# Fitting a nanobody to a phosphopantetheine-binding protein

The site on this phosphopantetheine-binding protein from Dactylosporangium mixes greasy helical surface with serine and aspartate side chains. A binder has to cover the hydrocarbon without burying polar groups that lack partners. Every structure and binding outcome here is a prediction, with no experimental measurement behind it.

Target: MSAPLSELDTAAKLLREHAGVTGAVALRGPDGRRVLAVVPGLATVPVDLRDHLWETLDPADLPDVLVAVDVLPADAAGLDTEGPGSHTFRAPSTPTEEQLAEIWTETLGRARVGADDNFLDLGGDSMTAALLLDLTNERLETGLTLGDLLSSPSLAAVAETVDRSRPAS

Starting nanobody: EVQLLESGGGLVQPGGSLRLSCAASGRGSGFPLMAWFRQAPGKERELVSEILLLGSATYADSVKGRFTISRDNSKNTLYLQMNSLKPEDTAVYYCNAIDIFGGEVFDYWGQGTLVTVSS

Predicted structure:
Amino acid sequence: MSAPLSELDTAAKLLREHAGVTGAVALRGPDGRRVLAVVPGLATVPVDLRDHLWETLDPADLPDVLVAVDVLPADAAGLDTEGPGSHTFRAPSTPTEEQLAEIWTETLGRARVGADDNFLDLGGDSMTAALLLDLTNERLETGLTLGDLLSSPSLAAVAETVDRSRPAS
Amino acid sequence: EVQLLESGGGLVQPGGSLRLSCAASGRGSGFPLMAWFRQAPGKERELVSEILLLGSATYADSVKGRFTISRDNSKNTLYLQMNSLKPEDTAVYYCNAIDIFGGEVFDYWGQGTLVTVSS
């Protein structure tokens, strides 16, 4: 029997030592993905923990997804790895995604944004939404609306909307 | 308490013009995100035009070139100038303002003002 994944996992060990973390466990999802479940402290924003790992660890040590939970689970069954409170480590990769990431970092005041990041999870508000829409429509020559932004689960989904709306030039 | 009050609707002949207004109250600063929606009988409510705090605007394809959205931030008032009106523009027009904070979306709507384009 191998040691529990959590005891050997570099990311889980790093987060257990983090002052803003009550507990962390590394798990294997049914699809084989590495899931890092974390119990954040009262004042801790989960996406900031994701960014901390992304800045600190080598790519090979990163989990596939970080999930904020109230109580550490025994396995990954029942964890929502795609909903609110989950954060991947997928970098923007298409030209539109890269352009949007530049705009999102500027407007949200963050050093980095991931392709699967949600606008509201990153601390978006009505002022940053207005600025983000204005810059996107100006720089990418498109007509993105507030409804488009809020109905999109991620930066990548916004990029798909922009790509569908732009004529080739 | 936020309140949006539309005015300016009415009956107009095809090719005519109307100007809608929406007075917003109950918030000390203006809303960064305001819009006009409309709902024709038997249809879903649709976005007509959206304007951002700094004046950047988007329009539905069906109204481009005919409608102009604007805002007066000193009066906290949203406008829609509707020109070259067509029977298919007949609808109840709704003022909408959005506030986003603390990860929550707060969605405010006026009562609506009826626009009828008919001979």

Numbering is sequential along each chain and follows no antibody scheme. Edits are always to the binder, and each design is compared with the parent, the best design so far.

## The CDR2 flank

The first design is L52K+V105M. In CDR2, L52 rests on the target's A130, L133 and D134, while V105 in CDR3 touches its L150. For binding to the target, the pair is predicted to be very harmful. No reliable pose emerges. Lysine might pair with D134, but it brings charge to a largely nonpolar patch, and the longer methionine could also be responsible.

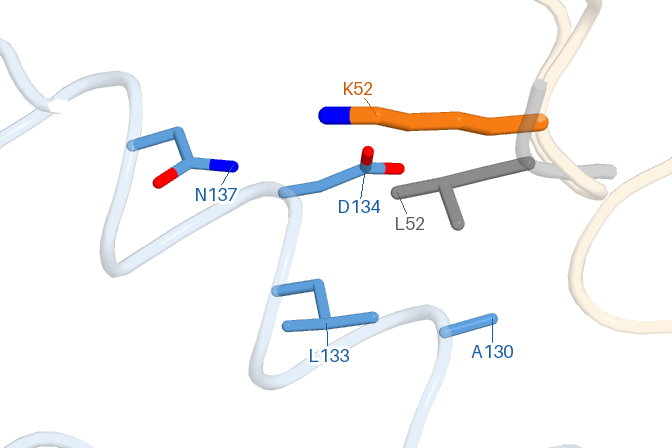
L52K beside target A130, L133, D134 and N137, with the old side chain gray, the new one orange and target residues blue. Each close-up shows one of several predicted models, with close polar atoms joined by dashes; only those that persist from model to model count as bonds in the text.

T58L replaces a CDR2 threonine that touches the target's G143. Here's the takeaway: predicted binding improves. Leucine keeps G143 and also reaches T145, so a little extra nonpolar packing is the likely gain in this setting. This becomes the parent.

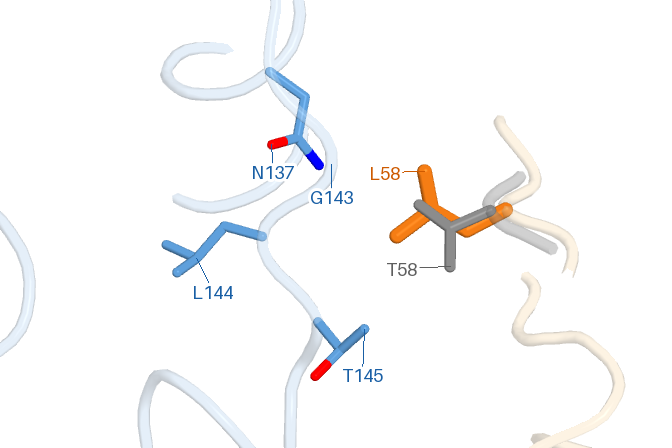
T58L with target N137, G143, L144 and T145.

## Around the target's S126 and L146

In the parent, L33 of CDR1 sits against target S126, A130 and L146. E50 lies on target T145 and L146, hydrogen-bonding to the latter's backbone, and D99 hydrogen-bonds to target S126. Consider L33G+E50V+D99E, which is expected to worsen binding greatly. The complex cannot be placed with confidence. Glycine removes packing and valine cannot make E50's hydrogen bond, though the three edits cannot be separated.

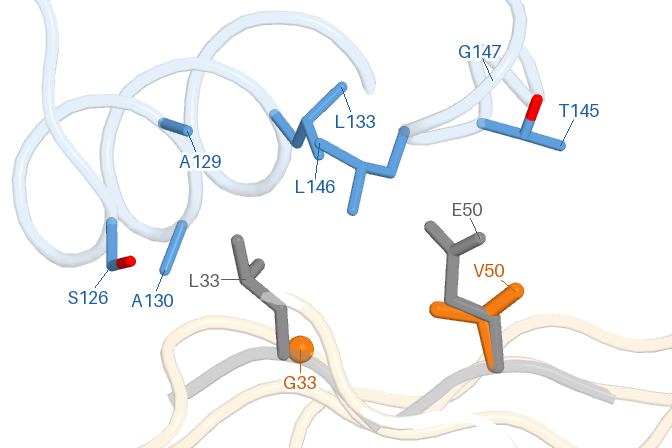
E50V and L33G laid onto the parent's pose, near target S126, A130, T145 and L146.

F101S changes a CDR3 residue with no stable target contact. When it is introduced, the modelled complex is essentially no different in strength. Serine makes no lasting contact either, so the ring seems dispensable. Binder L54 picks up target D134 without evident benefit, and the parent stays.

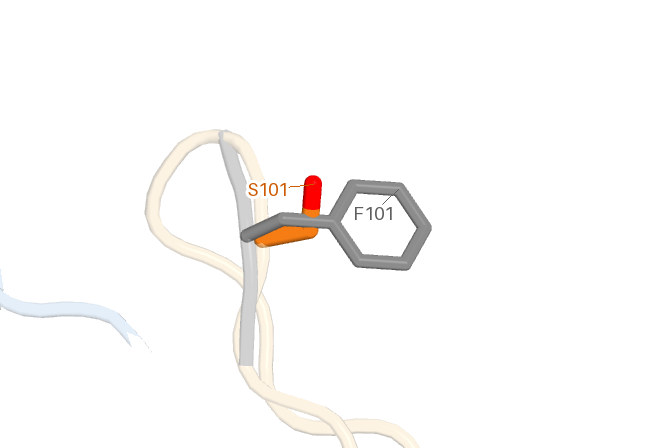
F101S, with no target residue close enough to draw.

L53A+D99E+G103S alters L53, which lies on target M127, along with D99, the partner of target S126, and G103, which grazes target L120. For binding, the combination is computed to be very harmful. There is no dependable pose. Trimming the leucine plausibly uncovers M127, but D99E has now appeared in two large losses and is also suspect.

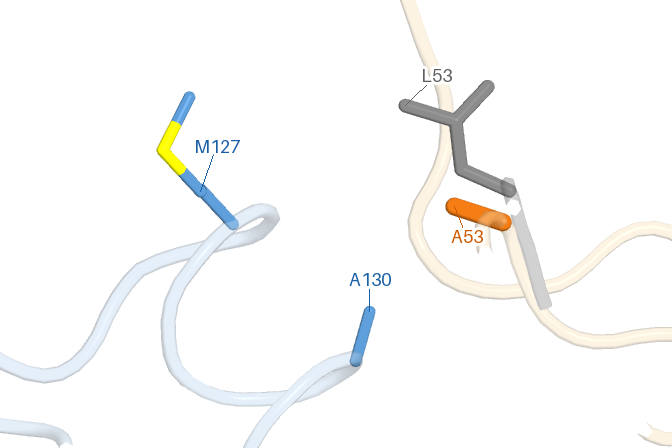
L53A with target M127 and A130.

L53R+I100Y changes that same M127 contact together with I100 in CDR3. This isoleucine touches target D125, S126 and L150, and its backbone hydrogen-bonds to S126. Here's the takeaway: predicted binding deteriorates sharply. No convincing complex forms. Arginine may be too polar for the methionine surface, or tyrosine too large for the isoleucine's niche.

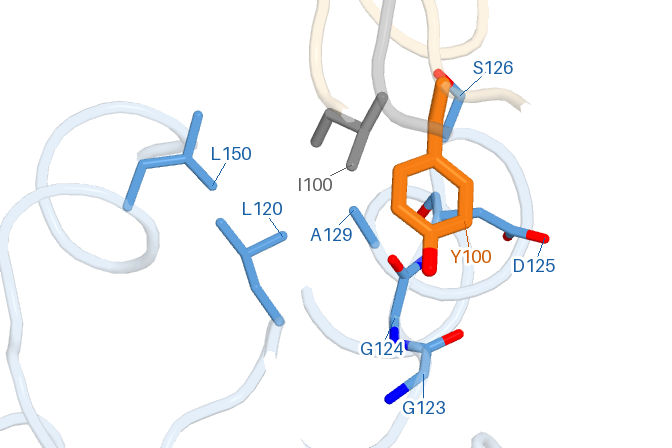
I100Y laid onto the parent's pose, among target L120, D125, S126, A129 and L150.

Consider L33I+E50K+V105A, at the binder positions covering target S126, A130, T145, L146 and L150. It is predicted to worsen binding greatly, and the pose becomes uncertain. The charge reversal at 50 is the most drastic chemistry, but earlier branching at 33 and a shorter side chain at 105 could both loosen the packing.

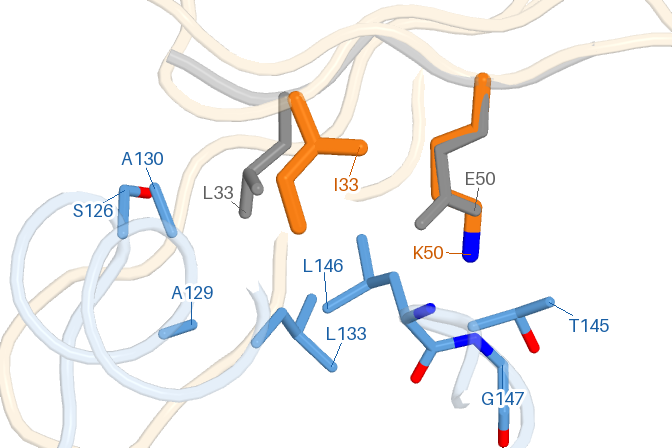
E50K and L33I laid onto the parent's pose, near target S126, A130, T145 and L146.

L33P+E50Q+L52E edits three binder residues spanning the target from S126 and A130 to L133, D134, T145 and L146. When it is introduced, the complex is predicted to be much weaker. No trustworthy pose remains. Glutamate at 52 would face the target's D134, and proline constrains the backbone at 33, so either could be costly.

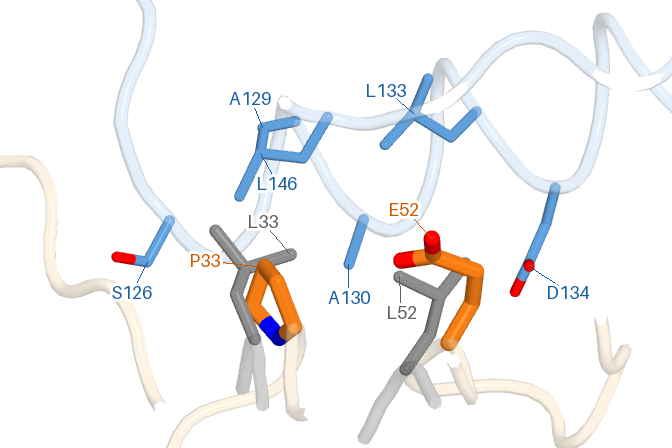
L52E and L33P with target S126, A130, L133, D134 and L146.

## The CDR1 and CDR3 loops

G28P+G30I+P32A reworks CDR1, where neither glycine holds a steady contact and P32 leans on target S126 and M127. For binding, the set is predicted to be beneficial. The backbones of I30 and A32 now hydrogen-bond to S126, A32 packs against it, and P28 makes no stable contact. Elsewhere, binder L54 gains target L131, L33 loses S126 and A130, and L47 loses T145.

Replacing two glycines may stiffen the loop, while removing the proline at 32 frees a backbone NH. No single edit can take the credit, and all three enter the parent.

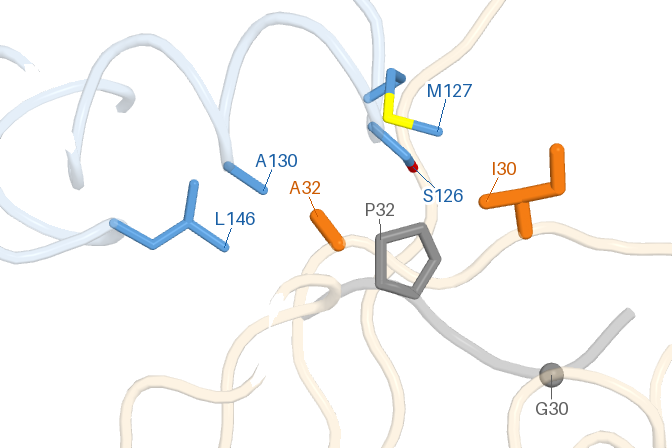
P32A and G30I with target S126, M127, A130 and L146.

F106Y adds a hydroxyl to a CDR3 ring with no lasting target contact. Here's the takeaway: predicted binding holds steady. Tyrosine finds no partner on the target either, which probably explains the indifference, and the edit is not kept.

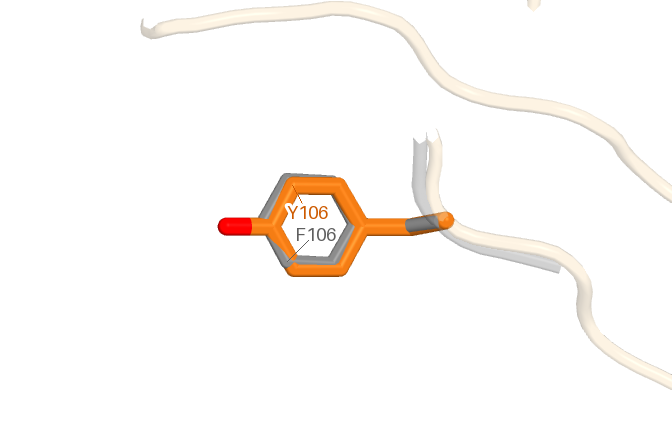
F106Y, with no target residue near enough to show.

By now binder L58 has no steady contact, while D99 still hydrogen-bonds to target S126. Consider L58T+D99S, which is expected to improve binding. The restored T58 is also out of steady contact, S99 only brushes S126, and I30 now packs against that serine. Removing an acid near the target's D125 may help, or may let CDR1 settle, though neither edit is tested alone. Both carry forward.

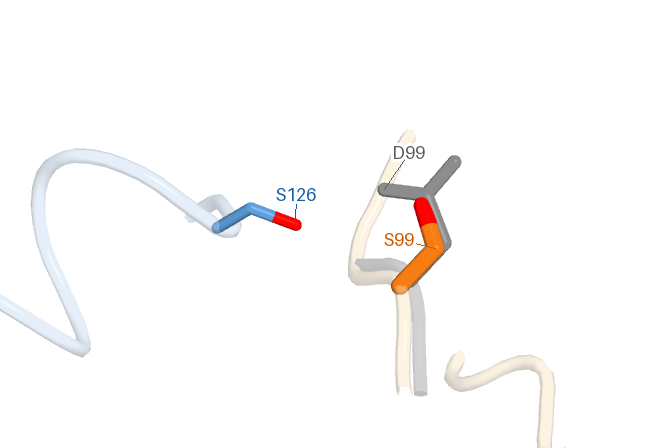
D99S beside target S126.

S99R puts a long cation in place of the serine that just brushes target S126. When it is introduced, the modelled complex is about as tight as before. Arginine also only grazes S126, suggesting that this position has room to spare and gains nothing from positive charge. The parent keeps serine.

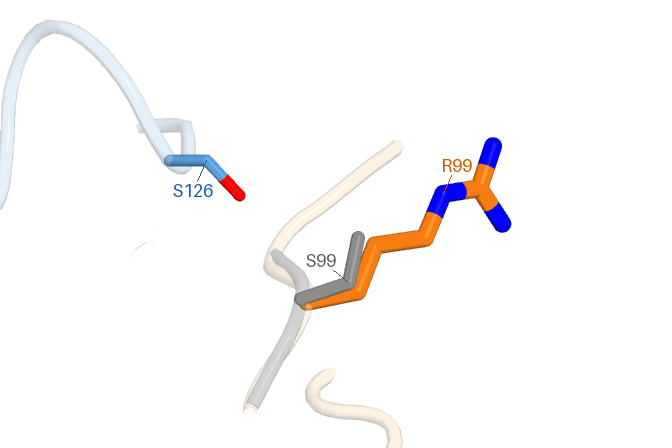
S99R beside target S126.

## The helical face under positions 32 and 100

A32G+S56I+S99N changes A32, which sits on target S126, S56, which hydrogen-bonds to target D134, and the lightly engaged S99. For binding, it is predicted to be very harmful. G32 only skims S126, M127 and A130, N99 grazes S126, and I56 touches D134 without a hydrogen bond. Binder I30 loses both its packing and its bond to S126. L33 regains A130 and E50 regains T145 and the L146 backbone, but that does not compensate. A looser CDR1 and an unpartnered D134 are plausible causes.

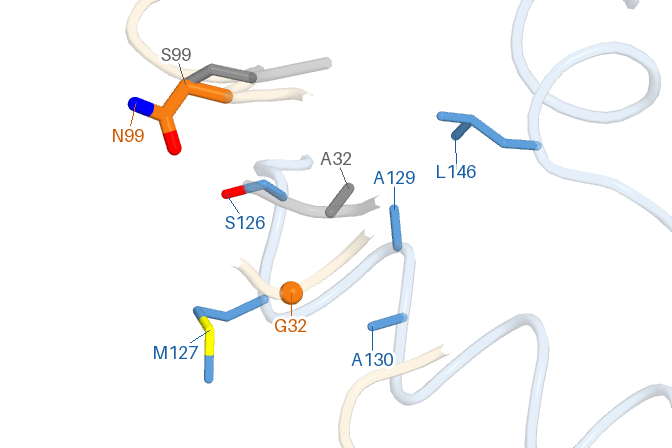
A32G and S99N with target S126, M127, A129, A130 and L146.

A32L+L33D replaces the CDR1 residues resting on target S126 and L146, respectively. Here's the takeaway: computed binding deteriorates severely. No credible pose is found. A carboxylate is a poor neighbor for L146, and leucine at 32 may crowd the loop.

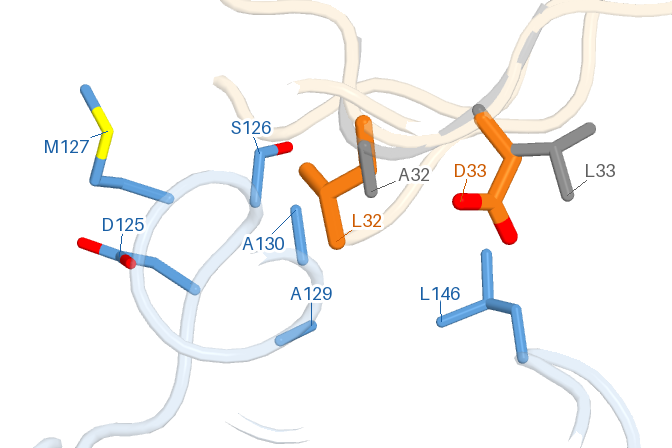
A32L and L33D laid onto the parent's pose, near target S126, M127, A130 and L146.

Binder L33 covers target L146, I100 touches D125 and L150 while bonding to S126, and V105 also covers L150. Consider L33T+I100V+V105L, which is predicted to worsen binding greatly. Yet all those contacts survive, and A32 even gains L146. The contacts do not explain the loss, although a subtly poorer fit might.

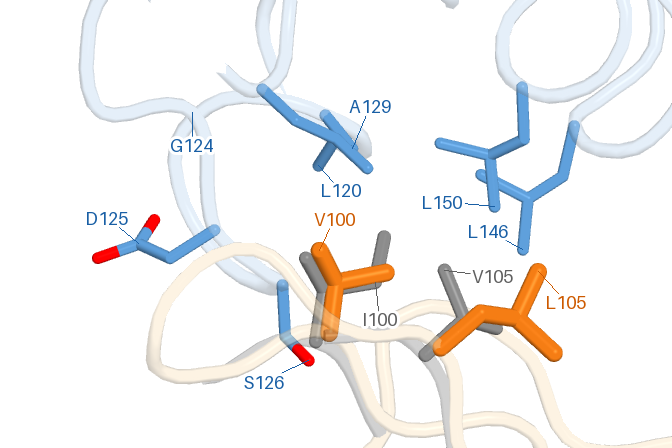
I100V and V105L with target L120, D125, S126, L146 and L150.

A32F+I100L enlarges the alanine on target S126 and reshapes the isoleucine on target D125 and L150. When it is introduced, the complex is expected to be much weaker. F32 bonds to S126 through its backbone and spreads over S126, A129, A130, L133 and L146. L100 keeps its S126 bonds but trades L150 for L146. Binder L54 gains A130, while L33 loses L146, L52 loses L133 and S56 loses its bond to D134. The ring appears to displace its neighbors' contacts.

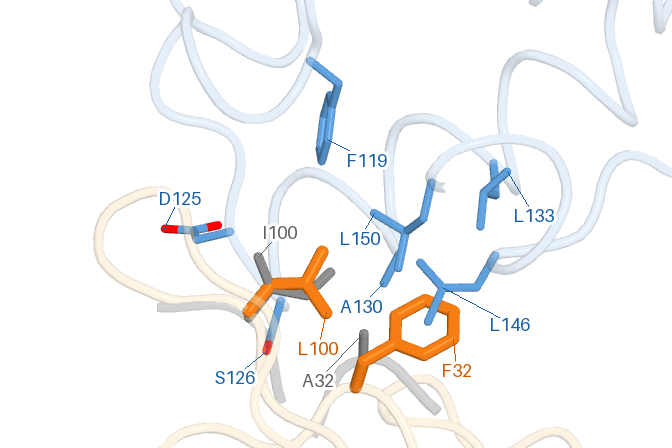
I100L and A32F with target D125, S126, A130, L133, L146 and L150.

A32T+I100L changes the same contacts with target S126, D125 and L150. For binding, it is predicted to be harmful, though less so than the phenylalanine version. T32 hydrogen-bonds to S126 and also touches A129, A130 and L146, while L100 keeps the isoleucine's contacts and adds L120. Threonine seems easier to accommodate than phenylalanine, but the contacts do not explain the remaining loss, which could come from either edit.

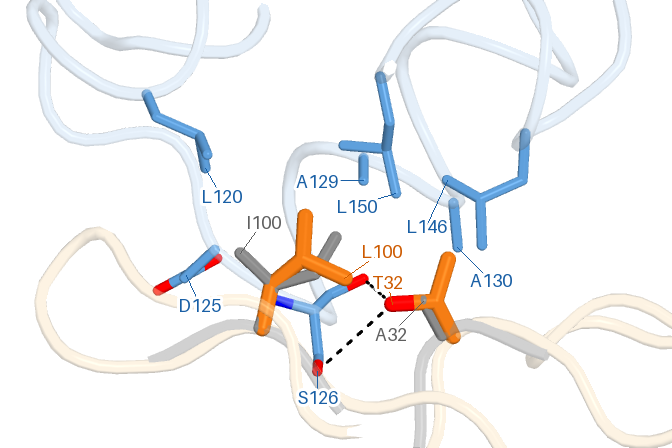
I100L and A32T with target L120, D125, S126, A129, L146 and L150.

## What the target wants

The best design is G28P+G30I+P32A+D99S, with position 58 back to threonine. It has a confidently modelled interface and is predicted to bind far better than the start.

Final nanobody: EVQLLESGGGLVQPGGSLRLSCAASGRPSIFALMAWFRQAPGKERELVSEILLLGSATYADSVKGRFTISRDNSKNTLYLQMNSLKPEDTAVYYCNAISIFGGEVFDYWGQGTLVTVSS

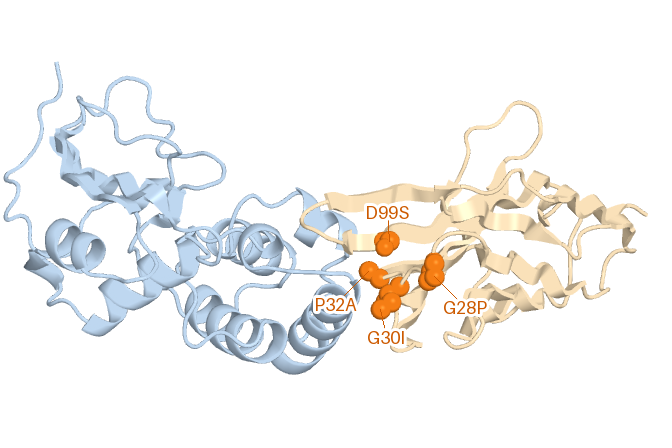
The final complex, with the target pale blue, the binder pale orange and side chains that differ from the start as orange spheres.

The predictions favor a binder that holds the target's S126 through backbone hydrogen bonds from I30 and I100, with a small alanine at 32 alongside. Aliphatic side chains supply most of the rest: L33 and I98 on target L146, I100 and V105 on L150, L52 on L133, L53 on M127 and A130, and L54 on L131. S56 offers a small polar partner to target D134.

Binder position 99 accepts serine or arginine, and 101 and 106 tolerate the changes tried. The predictions argue against charge on the leucine positions, glycine or bulk at 32, and reshaping I100 even conservatively. They also give no support to replacing E50, although its contacts come and go. These warnings all rest on combined edits, so they are less certain for any one residue. More contacts alone do not mean better predicted binding.